A tryptophan on a short helix of the target sits between a basic rim of arginines and a patch of isoleucine, histidine and serine side chains, and the starting binder laid its first helix against it. The target is an NlpC/P60 domain-containing protein from Bacillota, possibly just one domain of it, and the binder is a 75-residue minibinder. All structures and outcomes here are computed predictions, untested in the lab.

Target sequence: MDQNEYKEKIETLIKKFKNVPFVHNGRSLEKGVDCLGFVVLFYKEFGIEVPDNDGKPIEKNWFKKDPERYIRGIQSLGKKAVSINELQPLDLVYFAISHNIITHTGIMIDNKRFVHMSPKSGFLVSKLERHWKRRFRGGIRLI

Starting binder: QIELDDDDVEVIRMAIQFDLEQAGEPSARTVAEVAGISEEAARSFLRYVRRHGYENAPEVLREMLADPEAWRRRQ

Modelled complex:
Amino acid sequence: MDQNEYKEKIETLIKKFKNVPFVHNGRSLEKGVDCLGFVVLFYKEFGIEVPDNDGKPIEKNWFKKDPERYIRGIQSLGKKAVSINELQPLDLVYFAISHNIITHTGIMIDNKRFVHMSPKSGFLVSKLERHWKRRFRGGIRLI
Amino acid sequence: QIELDDDDVEVIRMAIQFDLEQAGEPSARTVAEVAGISEEAARSFLRYVRRHGYENAPEVLREMLADPEAWRRRQ
């Protein structure tokens, strides 16, 4: 897939996900997705398989009991770590929102912006600057 | 003059949600850091939203910072 095909496909997928509701443990464009479900389904459109937490539901407060659970899943992908200055479209990015615990992920759509799912606001396009940049903890190249 | 953009609002929203779920209360330090205000001001804001509901807390903070005089008059 060349650069123009990636760009066009990303734009098509943004429109496709724009109105998908947030549903805890959701894995369906029709019914809704959560943060992981979004990542799984978005990458699937590019033929990229992302581990889906062995199919087991995630408790909402998992990070209190096992704060490293999320980062272990990311590290198990066995893919190249990417620094903030090397980010490219389709790189997975992850963040520590509060308490320096990795609790959130997104997918880069260019070298400055990423897409992600928020429980209240749904699908979002955000810039990797200011507070998101401060909370950025790493990137993973999956392609 | 402090203006919160949509990204600031979302960072604050997610932080409040996670802190409520994990600690039972939001972090004034986190709110202060994202909004660029003192921890004292963040505590005052968090006292207000605890009484009035957390649902729209980031939007309330955005309004408060956009017009501090109007906010003080409501106190």

That tryptophan is W132, and the rim comprises target R130, H131, R134 and R135. Each trial made a few swaps in the template, meaning the best design so far, and was compared with it.

Trial 1 combined E33I and E55W. Binder E33, in helix 2, had formed salt bridges with target R134 and R135, and loop residue E55 another with target K120. The variant ranked lower. It could not be placed reliably on the target, but trading two acids for hydrophobic side chains probably cost it charge pairing.

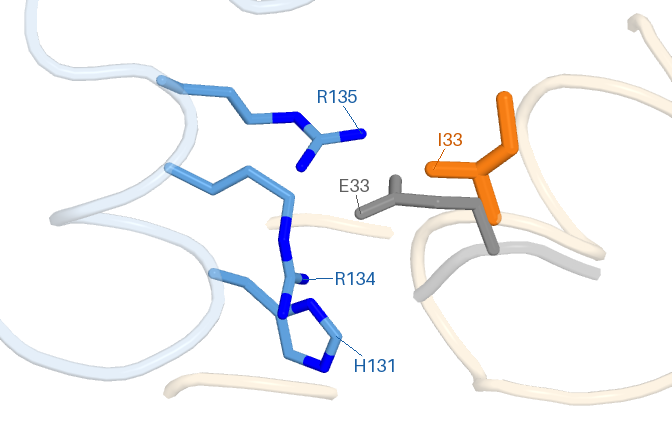
Binder swap E33I, with the old side chain in gray, the new one in orange, and target H131, R134 and R135 in blue. Dashes in these pictures mark polar contacts in a single prediction; the text follows the consensus of the predictions, so the two can differ.

Trial 2 made M14N and D19R in helix 1. M14 had nestled against target I97, H104, S118 and W132, while D19 hydrogen-bonded to target S98 and H99. The predicted loss was large, and no dependable binding mode emerged. Asparagine may be too short and polar for that pocket, and arginine cannot accept hydrogen bonds as aspartate does.

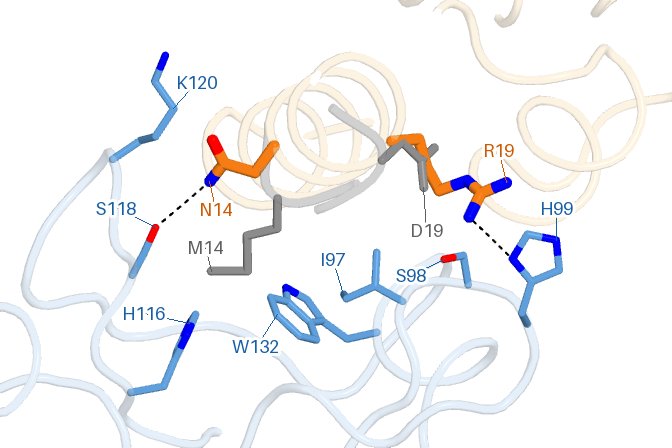
Binder swaps M14N and D19R near target I97, S98, H99, S118 and W132.

Trial 3 tried Q17S and E21Q, also in helix 1, where Q17 had grazed target P119 and E21 had brushed target K60 and N61. This design ranked higher and became the template. S17 had no lasting contact, whereas Q21 rested against target K60 and hydrogen-bonded to its backbone. Binder N56 also gained a hydrogen bond to target K120, though binder R13 came close to that like charge. An amide can donate to a backbone carbonyl, which may have helped, but the swaps were not tested separately.

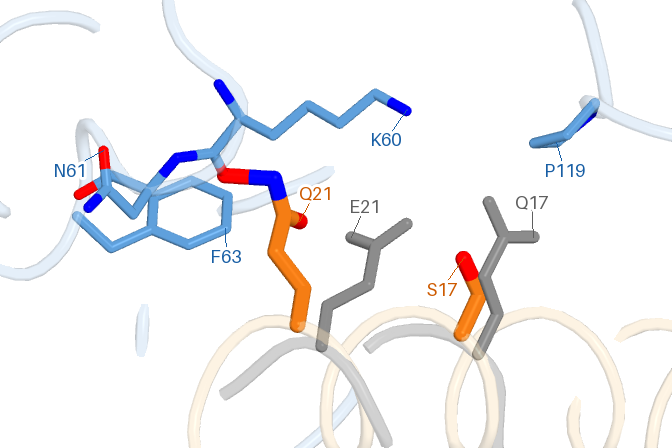
Binder swaps E21Q and Q17S with target K60, N61, F63 and P119.

Trial 4 paired F18Y with L20P in helix 1. F18 had lain against target F63, S98, H99, I101 and T103, and L20 had no regular partner on the target. The pair was predicted to bind far worse. Its placement was uncertain, and a plausible cause is that proline, lacking a backbone NH, disrupted the main binding helix.

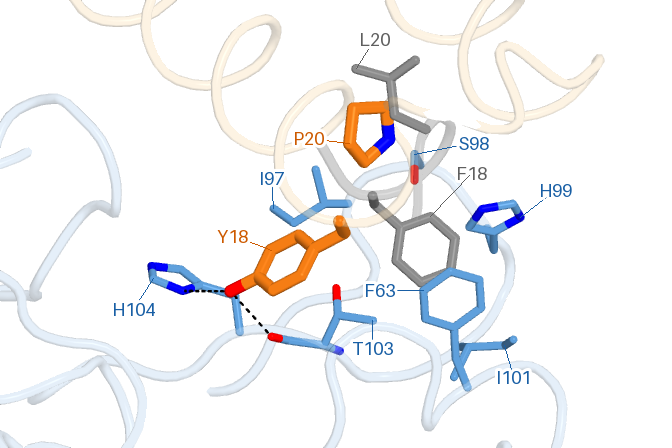
Binder swaps F18Y and L20P beside target F63, S98, H99, I101 and T103.

Trial 5 joined D5Y to M14N. D5, in the binder's opening loop, had been salt-bridged to target R130, and M14 occupied the pocket by target W132. The design ranked far lower, with no trustworthy complex to inspect. Two losses involving N14 suggested that the pocket prefers a nonpolar occupant, although removing the acid could also have mattered.

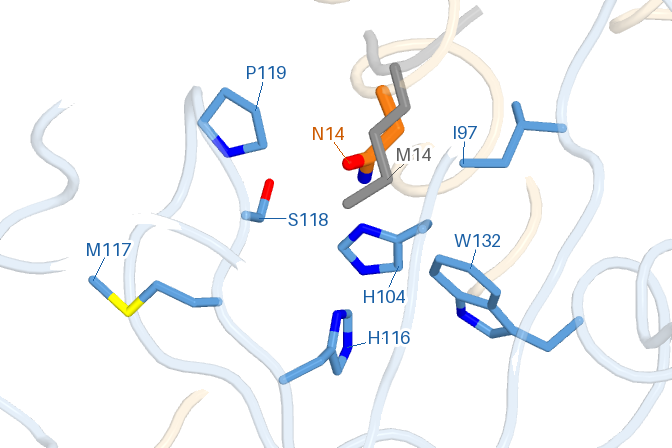
Binder swap M14N among target I97, H104, H116, S118 and W132.

Trial 6 introduced E33F and E59T. E33 had paired with target R134 and R135, while E59 in helix 4 only skimmed target K120. A large predicted loss followed. The new contacts were unresolved, but an aromatic ring was presumably a poor substitute for a carboxylate between two arginines.

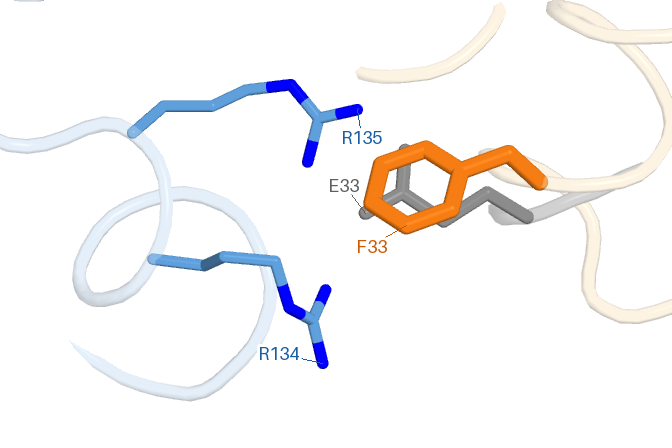
Binder swap E33F, laid onto the earlier design's pose, with target R134 and R135.

Trial 7 brought together F18Y, E55D and M64Y. F18 had covered the target patch around F63 and T103, the backbone of E55 hydrogen-bonded to target K120, and M64 in helix 4 had no persistent contact. The result was a predicted gain, and all three were carried forward. Y18 lay against target I97 and T103 and hydrogen-bonded to the T103 backbone, D55 formed a salt bridge with target K120, and Y64 stayed off the interface. Either new polar contact could have contributed. Tyrosine was evidently acceptable here, pointing to proline as the problem in trial 4.

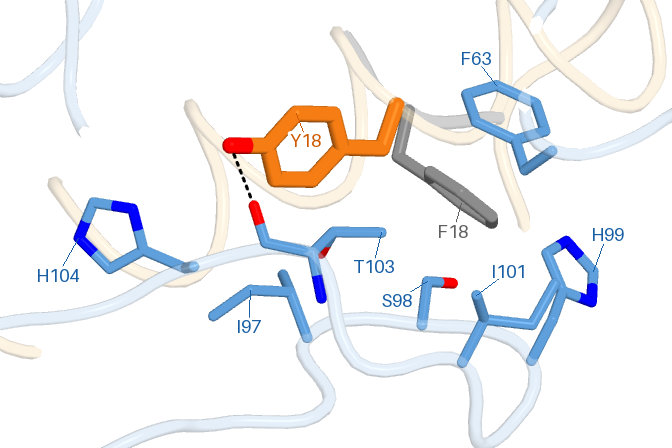
Binder swap F18Y with target F63, I97, T103 and H104.

Trial 8 tested V11E and T30Q. V11 in helix 1 had been tucked against target H131, W132 and R135, and T30 in helix 2 lightly touched target S98 and R135. The variant ranked far below the template and lacked a reliable pose. Despite the nearby arginine, burying a charge against tryptophan was probably costly.

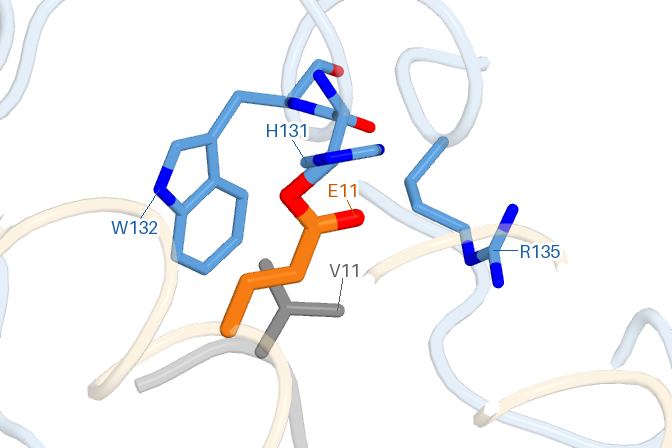
Binder swap V11E facing target H131, W132 and R135.

Trial 9 made V11Y at that same spot, along with R13M in helix 1, where R13 had leaned on target K120 and hydrogen-bonded to target S121. Binding was predicted to be worse. Y11 kept the valine's neighbours and reached target I97, hydrogen-bonding to its backbone, while M13 hardly met K120. Meanwhile binder M14 lost its contact with I97, and Y18 its bond to target T103. The larger ring may have crowded its neighbours, or the arginine's contacts may have been missed.

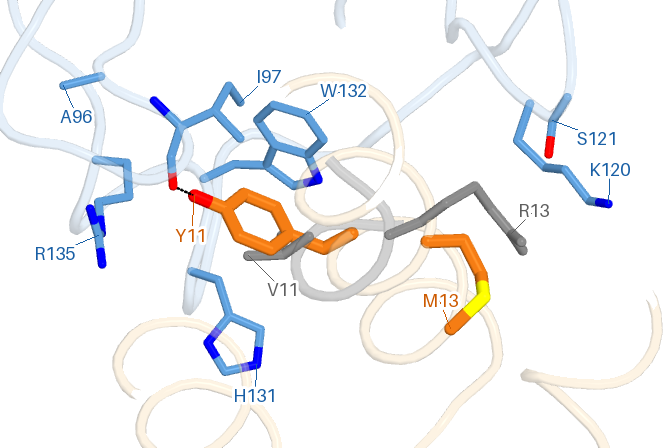
Binder swaps V11Y and R13M with target I97, K120, S121, H131, W132 and R135.

Trial 10 put D7N and A15R into helix 1. D7 had hydrogen-bonded to target S126 and touched W132, and A15 just reached target I97. This gave a large predicted loss and no convincing placement. Arginine may not have fitted where alanine sat, and an acid near the basic rim was gone too.

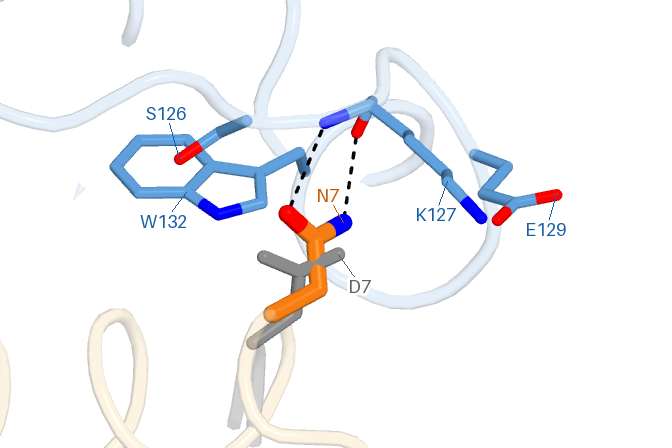
Binder swap D7N near target S126, K127, E129 and W132.

Trial 11 combined D8E, Q21K and E33L. In helix 1, D8 had paired with target R130 and Q21 rested on target F63, while E33 bridged target R134 and R135. The design ranked lower. E8 kept its salt bridge and added a hydrogen bond to target H131, and K21 still met F63, but L33 merely brushed H131. Binder D55 also lost its salt bridge to target K120. The missing charge pairs seem the likeliest explanation.

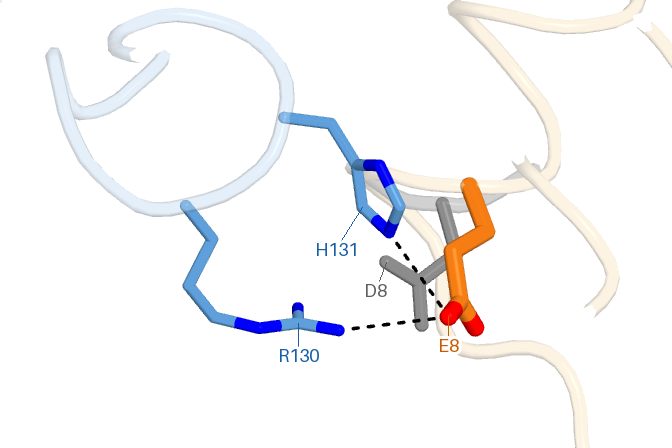
Binder swap D8E beside target R130 and H131.

Trial 12 made V11A, R13L and Q75R. V11 had sat against target H131, W132 and R135, R13 engaged target K120 and S121, and the terminal Q75 had no stable contact. The variant was predicted to bind far worse, and its position was uncertain. Alanine may have underfilled the valine's space, while leucine could not supply the arginine's hydrogen bond.

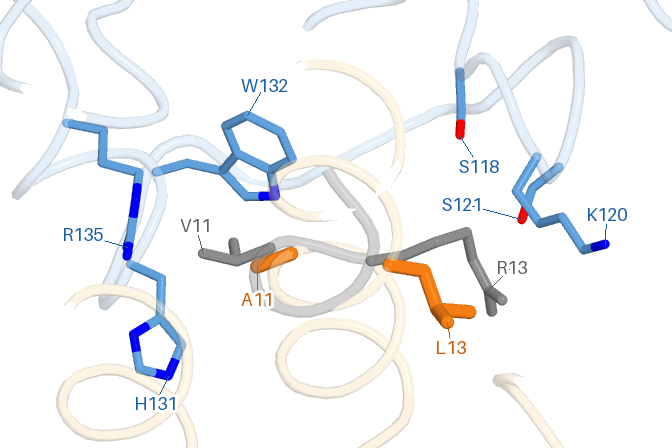
Binder swaps V11A and R13L with target K120, S121, H131, W132 and R135.

Trial 13 tried D5E and E10A. D5 had paired with target R130, and E10 in helix 1 hydrogen-bonded to target S118 and S121 while lying against L124. The outcome was a predicted loss. E5 preserved the salt bridge, but A10 scarcely reached S121 and L124, and binder R13 lost its bond to S121. Stripping the target serines of their partners probably hurt.

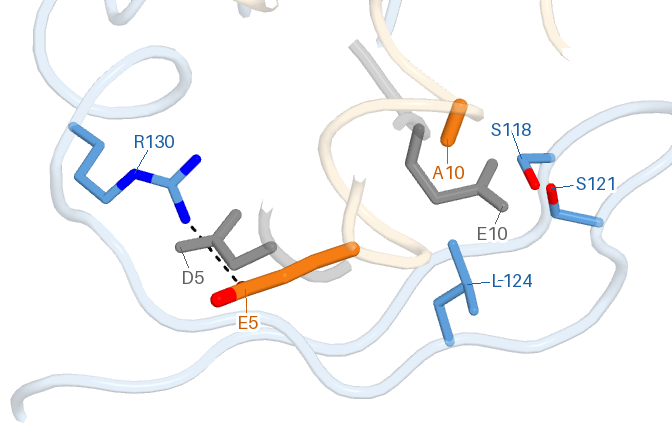
Binder swaps E10A and D5E with target S118, S121, L124 and R130.

Trial 14 made R29E in helix 2 and P58A in helix 4, where neither old residue had consistently touched the target. It ranked higher and became the template. The new residues also stayed clear. Elsewhere, binder D7 gained a salt bridge to target R130 and a hydrogen bond to W132, and D8 bonded to target H131, while the hydrogen bonds from binder Y18 and V34 dropped away. A more negative binder or a steadier helix 4 could be responsible, but the contacts do not settle it.

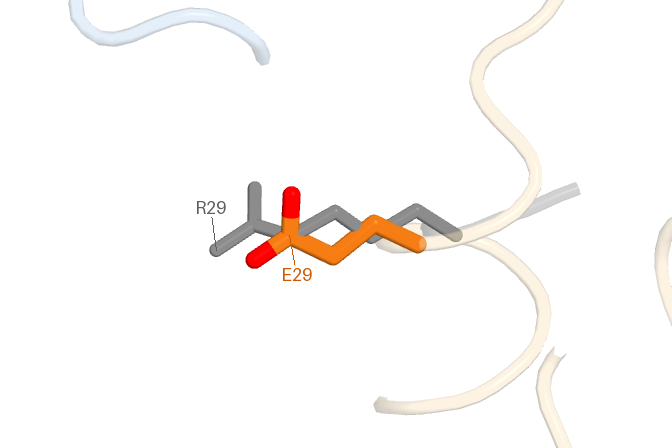
Binder swap R29E, with no target residue close enough to draw.

Trial 15 paired L20P with P26A, in the loop after helix 1. Neither old residue had held a contact with the target. The design ranked far lower. A26 met target H99 and P20 remained out of contact, while binder D7 shifted from target R130 toward S126 and K127, and D8 lost its bond to target H131. Proline distorting helix 1 was again a reasonable suspect.

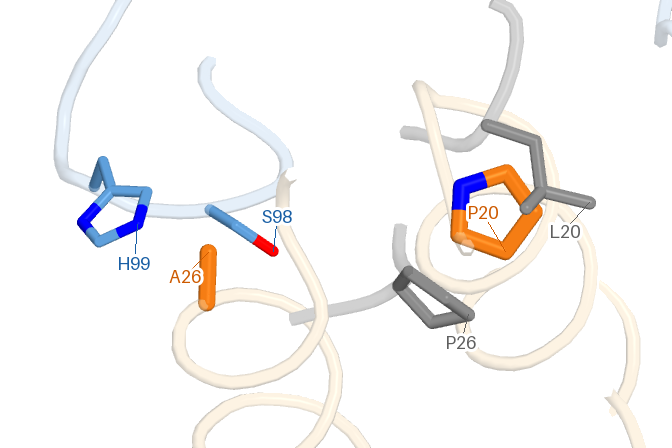
Binder swaps P26A and L20P, with the old binder laid onto the new pose, near target S98 and H99.

Trial 16 placed E39L and E40R in helix 3, replacing two glutamates with no steady target partner. The predicted loss was large. Neither replacement engaged the target, yet binder D7 and D8 lost their bonds to target R130, W132 and H131 as in trial 15. Direct contacts do not explain this, though a less negative binder might suit the basic rim poorly.

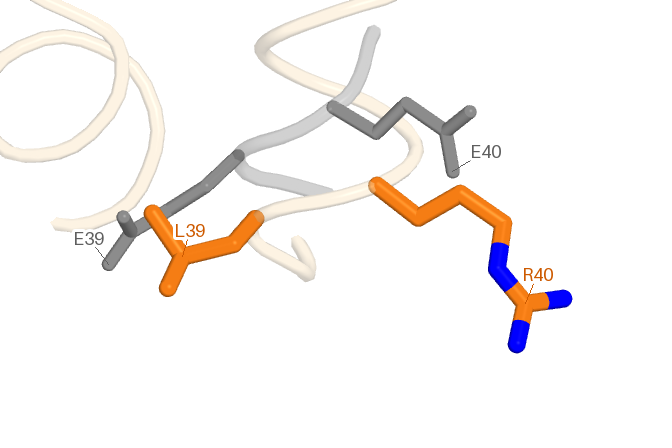
Binder swaps E39L and E40R, with no target residue near enough to draw.

Trial 17 combined L20P with F45H in helix 3, both at positions without lasting target contacts. It ranked far lower and yielded no reliable complex. Every design containing P20 had now fared badly, consistent with a damaged helix, although histidine might also have weakened the binder's core.

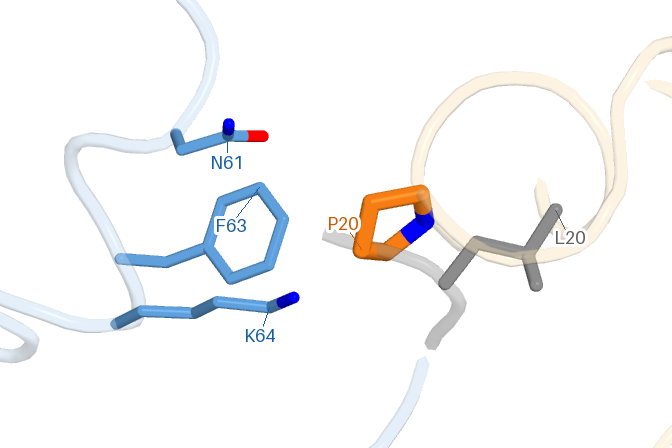
Binder swap L20P with target N61, F63 and K64.

Trial 18 made M14F and V34I. M14 had contacted target I97, H104, S118 and W132, and V34 in helix 2 touched target H131. The design was predicted to bind better, and both swaps were kept. F14 fitted against target H104, H116, S118 and W132, while I34 reached target R135 as well as H131. Fuller nonpolar packing probably helped at one or both sites, which also fits the losses seen with N14.

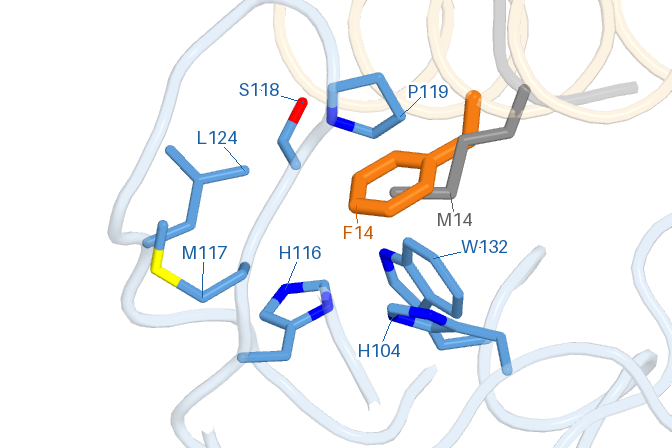
Binder swap M14F among target H104, H116, S118 and W132.

That design was the overall best, ranking far above the start with a confidently predicted interface. It carried M14F, Q17S, F18Y, E21Q, R29E, V34I, E55D, P58A and M64Y.

Final binder: QIELDDDDVEVIRFAISYDLQQAGEPSAETVAEIAGISEEAARSFLRYVRRHGYDNAAEVLREYLADPEAWRRRQ

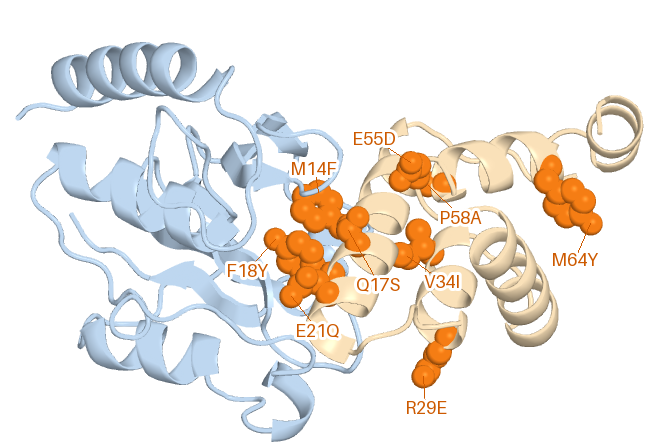
The final complex, with the target in pale blue, the binder in pale orange, and side chains that differ from the start as orange spheres.

For this target, the predictions favored an unbroken helix 1 with a nonpolar centre and acidic flanks. At the centre, that meant a compact valine at binder position 11 against target H131 and W132, a large hydrophobic residue such as phenylalanine at 14, and tyrosine at 18 against target I97 and T103, with binder I34 adding packing from helix 2. Around it, they favored acids at binder positions 5, 7 and 8 for target R130, at 33 for target R134 and R135, and at 55 for target K120. Binder E10, R13, D19 and Q21 lined the polar edge.

Since swaps always came in groups, the cautions are inferences. The predictions disfavored proline within helix 1, a small polar residue at binder position 14, a charged, smaller or much larger one at 11, alanine at 10, arginine at 15 or 19, and hydrophobic replacements at 13 or 33. They also favored keeping the binder's surface acidic, even away from the interface.